The target is the DUF3168 domain-containing protein from Rothia terrae.

Target sequence: MNPTEFVQTVLSQAIDVPVHSQVPLQVPDTFLLHTMTANRPVANGPVTASMDTSFAISVISPSNAKAFAIAQKVTEIFEDIYEQGKEVGSSGLAYFSAEMLPLKQPNVSAVTEKLSHQYNAQYRLIIT

Starting binder: PTMEERIDRVLDLYNDGQLQEMIDSAKEELRELIETGEINTPAGRADFKLFSTLLAKAQAKAAQ

All structures and binding effects described here are computed predictions, not measurements.

## Candidate 1: E21S

E21S shortens a glutamate in the binder's second helix that rests against the target's H117. The modelled interaction gets stronger, and the edit is kept. The serine only grazes the target's N64 and H117, while the binder's Y14 gains a hydrogen bond to N64. A smaller side chain may let the neighbouring residues settle more comfortably.

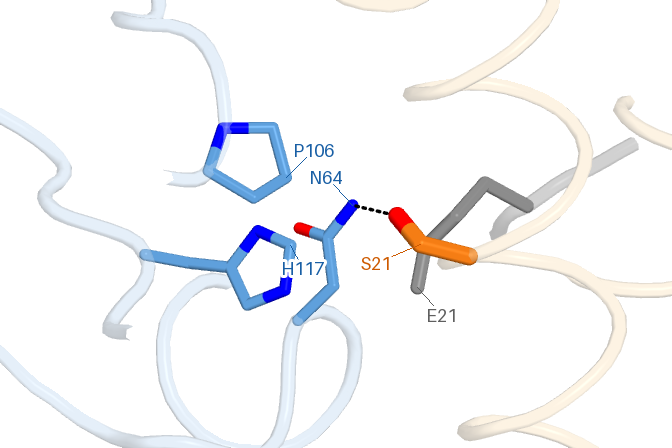
E21S near target residues N64, P106 and H117, with the old side chain in gray, the new one in orange and the target's residues in blue. Throughout, dashed lines are the polar contacts of just the one model drawn; some don't hold up in repeat predictions, and the text doesn't count them.

## Candidate 2: I7S

In the binder's first helix, I7 lies against the target's F68. Swapping it for serine, I7S, is predicted to weaken binding. The serine still meets F68 and adds a hydrogen bond to the target's Q72, but that probably cannot replace the nonpolar cover isoleucine gives the aromatic ring.

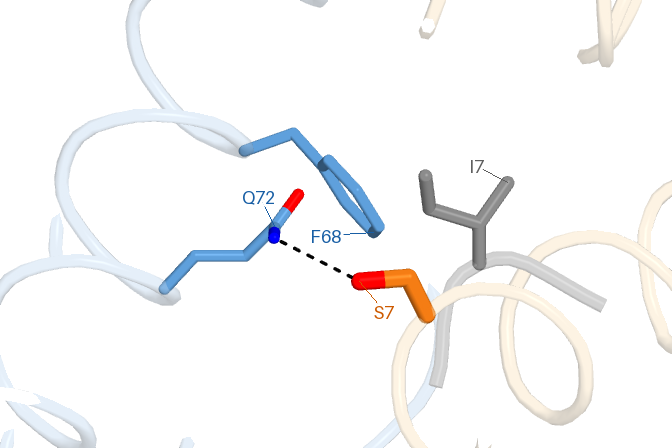
I7S with the target's F68 and Q72.

## Candidate 3: S25V

S25V edits a second-helix serine that nestles against the target's S63 and N64 and hydrogen-bonds to the backbone of A65. The modelled interaction gets much weaker, and no reliable bound arrangement emerges. Valine is bulkier and has no hydroxyl, so it likely both crowds the spot and leaves that backbone without a partner.

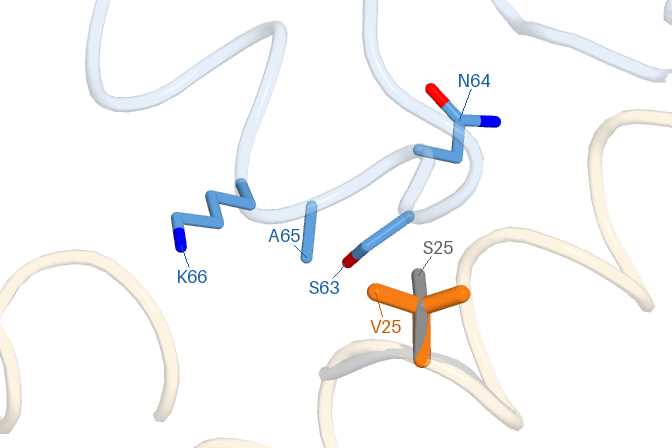
S25V laid onto the earlier design's pose, beside the target's S63, N64, A65 and K66.

## Candidate 4: V10F

The binder's V10, in the first helix, touches the target's F68 and Y119. With V10F, predicted binding is about the same, so valine stays. The ring also reaches the target's M100, L101 and P102, but the hydrogen bond from the binder's Y14 to N64 disappears. Gains and losses may cancel.

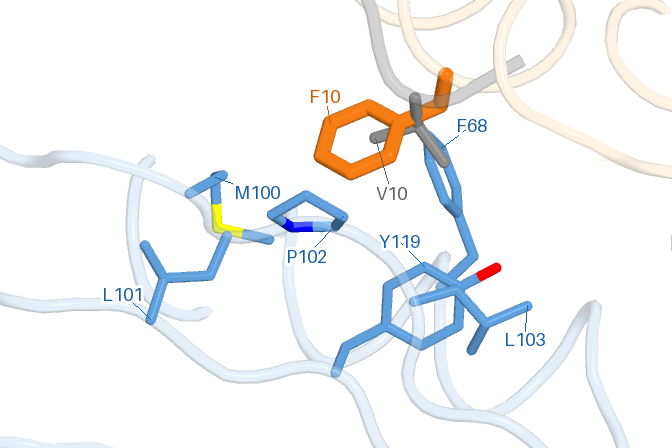
V10F among the target's F68, M100, L101, P102, L103 and Y119.

## Candidate 5: L50V

L50V trims a third-helix leucine that contacts the target's F68 and A69. This is predicted to strengthen binding, and it joins E21S in the best design so far. Valine keeps both contacts, and elsewhere the binder's N15 gains a hydrogen bond to the target's Q105. Perhaps the shorter side chain lets the binder seat itself better.

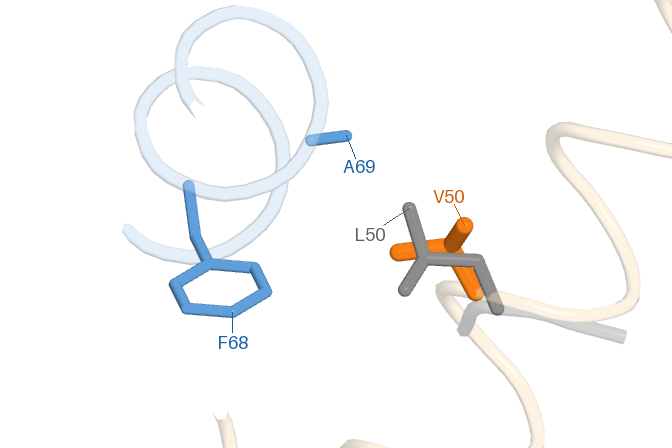
L50V against the target's F68 and A69.

## Candidate 6: L54I

One turn along the same helix, the binder's L54 covers the target's A65 and F68. L54I changes only its branching, and the modelled interaction gets weaker. Isoleucine retains F68 but misses A65, and the binder's V50 loses touch with A69. Shape appears to matter here as well as hydrophobicity.

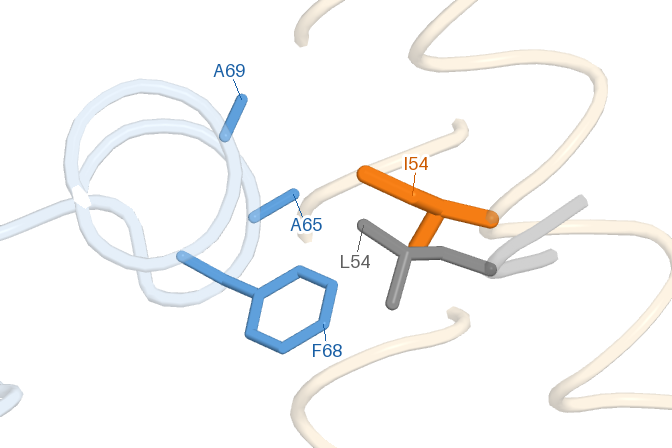
L54I beside the target's A65, F68 and A69.

## Candidate 7: Y14N

Y14N replaces a tyrosine in the loop after the binder's first helix, which hydrogen-bonds to the target's N64 and Y119 and leans on L103. Predicted binding hardly changes, and the edit is set aside. Asparagine merely brushes N64 and L103, suggesting that the tyrosine's hydrogen bonds bring little net benefit.

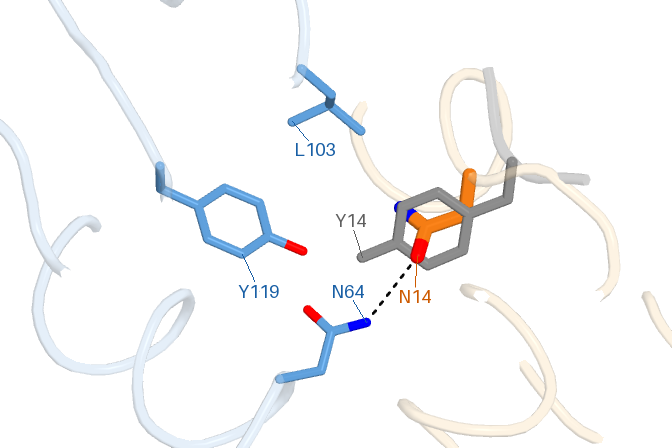
Y14N with the target's N64, L103 and Y119.

## Candidate 8: M22R

From the binder's second helix, M22 presses against the target's N64 and A65. M22R is predicted to weaken binding sharply, leaving no dependable model of the complex. Arginine probably forces a bulky, charged group into a close-fitting site where it cannot easily stay hydrated.

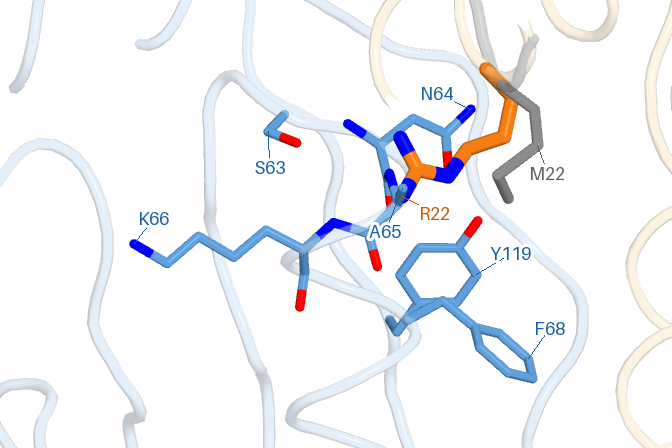
M22R laid onto the earlier design's pose, near the target's S63, N64, A65, K66, F68 and Y119.

## Candidate 9: Y14M

Y14M puts methionine in place of the loop tyrosine that bonds to the target's N64 and Y119 and touches L103. The modelled interaction gets stronger, and the best design so far now carries E21S, L50V and Y14M. Methionine only skims those residues, so the contacts do not explain the gain. A flexible, nonpolar side chain may suit this spot better than either tyrosine or asparagine.

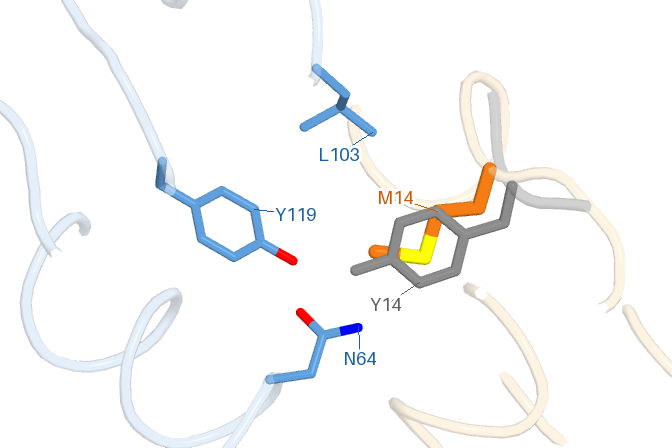
Y14M with the target's N64, L103 and Y119.

## Candidate 10: Q18R

The binder's Q18, in the second helix, uses its backbone to hydrogen-bond to the target's N64. Q18R leaves predicted binding essentially unchanged and is not kept. Arginine preserves that bond, lies along the target's L103 and P106, and bonds to the backbone of K104. The binder's N15 loses its bond to Q105, however, which may offset these additions.

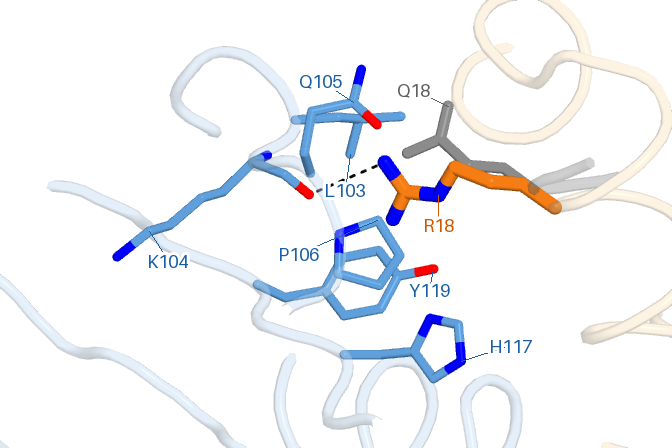
Q18R near the target's L103, K104, Q105, P106, H117 and Y119.

## Candidate 11: S21E

In the best design so far, S21 hydrogen-bonds to the target's N64. S21E restores the original glutamate, and the modelled interaction gets weaker. Glutamate touches and bonds to the target's H117, but the binder's N15 and Q18 lose their bonds to Q105 and N64. The longer side chain seems to hold this stretch of the binder away from the target.

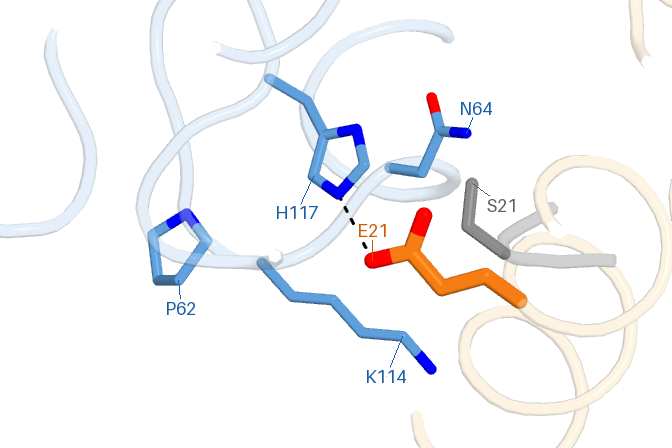
S21E among the target's P62, N64, K114 and H117.

## Candidate 12: L13T

L13T changes a first-helix leucine that rests on the target's L103. The modelled interaction holds roughly steady, and leucine stays. Threonine scarcely reaches L103, but the binder's M14 now makes that contact, possibly compensating.

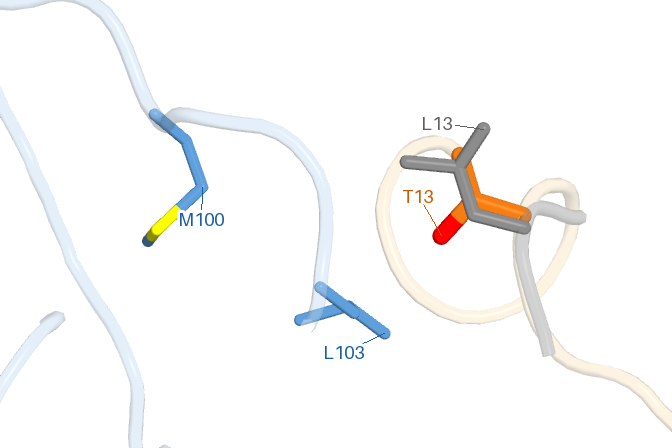
L13T beside the target's M100 and L103.

## Candidate 13: S21L

S21L exchanges the binder serine bonded to the target's N64 for a larger, nonpolar residue. Binding is predicted to weaken greatly. Leucine meets the target's L115 and H117, but the serine's bond is gone, as are those from the binder's N15 and Q18. As with glutamate, extra bulk appears to disrupt the surrounding polar contacts, and leucine offers no hydrogen bond in return.

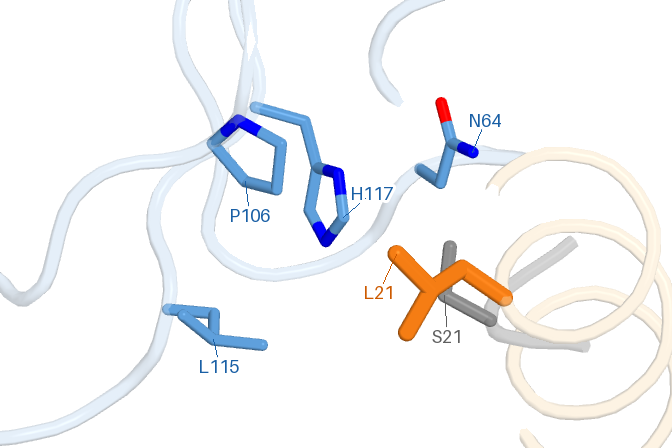
S21L near the target's N64, P106, L115 and H117.

## Candidate 14: E29K

Further along the binder's second helix, E29 hydrogen-bonds to the target's S63 and lies against K66. Reversing its charge with E29K makes the modelled interaction far weaker. The lysine finds no lasting partner, and the salt bridge between the binder's D47 and the target's K73 is lost too. Repulsion from K66 and the missing S63 bond are the likely causes.

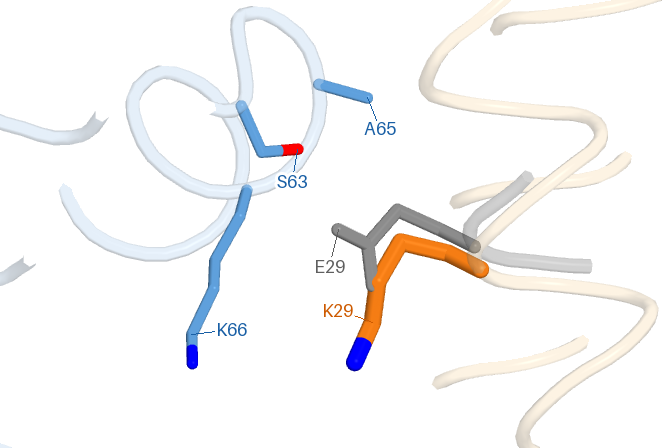
E29K with the target's S63, A65 and K66.

## Candidate 15: V10W

The binder's V10 now sits among the target's F68, M100 and Y119. V10W is predicted to weaken binding substantially. Tryptophan keeps those contacts and adds the target's L103, so the contacts alone do not account for the drop. Since phenylalanine was tolerated, the larger double ring may exceed the available room.

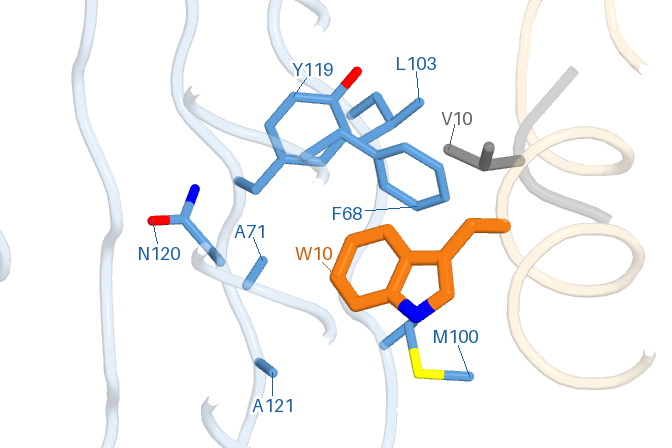
V10W among the target's F68, A71, M100, L103, Y119, N120 and A121.

## Candidate 16: S25L

S25L substitutes leucine for the binder serine that touches the target's S63 and bonds to the backbone of A65. The modelled interaction gets much weaker, with no trustworthy placement of the binder. Valine did the same, which suggests a need for small size, a hydroxyl, or both.

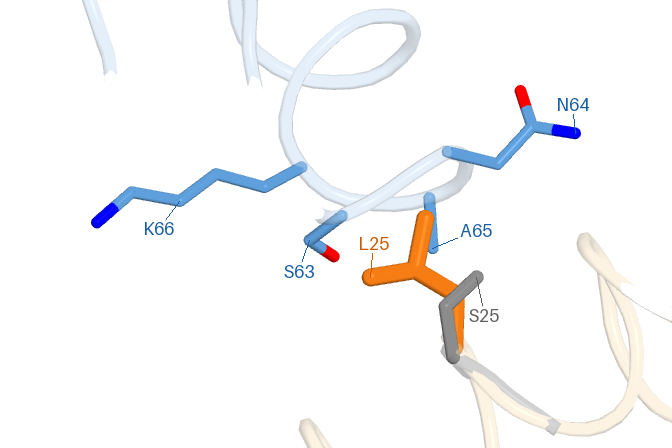
S25L laid onto the earlier design's pose, beside the target's S63, N64, A65 and K66.

## What this target wants

The best design overall is candidate 9, combining E21S, L50V and Y14M. It is predicted to bind much more strongly than the starting binder, and its interface is modelled with confidence.

Final binder: PTMEERIDRVLDLMNDGQLQSMIDSAKEELRELIETGEINTPAGRADFKVFSTLLAKAQAKAAQ

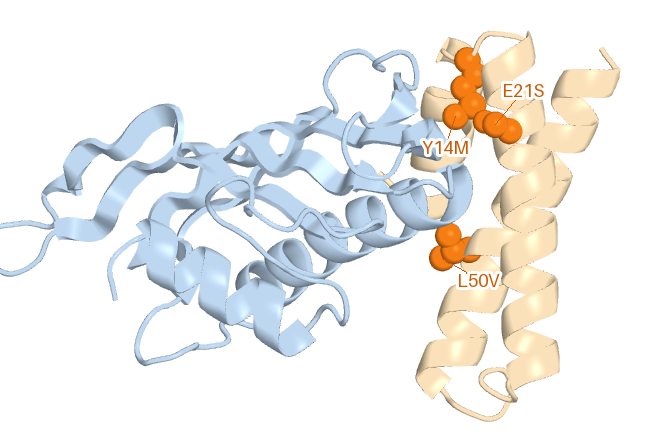
The final complex, with the target in pale blue, the binder in pale orange and the side chains that differ from the start as orange spheres.

The predictions favor well-fitted nonpolar side chains around the target's helix bearing A65, F68 and A69. The binder supplies these through I7, V10, M22, V50, L54 and the untested F51. Valine is preferred to leucine at 50, and leucine to isoleucine at 54. Serine at 7, arginine at 22 and tryptophan at 10 are best avoided.

Near the target's S63 and N64, the predictions favor small polar residues: serine at binder position 21 to bond with N64, and serine at 25 to bond with the A65 backbone. Every larger replacement tried at either site weakens predicted binding. Position 29 suits glutamate rather than lysine beside the target's K66, and the binder's D47, also untested, pairs with the target's K73.

Binder positions 13, 14 and 18, toward the target's L103 loop, are more forgiving, with methionine preferred at 14. Across the interface, the predictions favor side chains that fit without disturbing their neighbours over those that simply reach more of the target.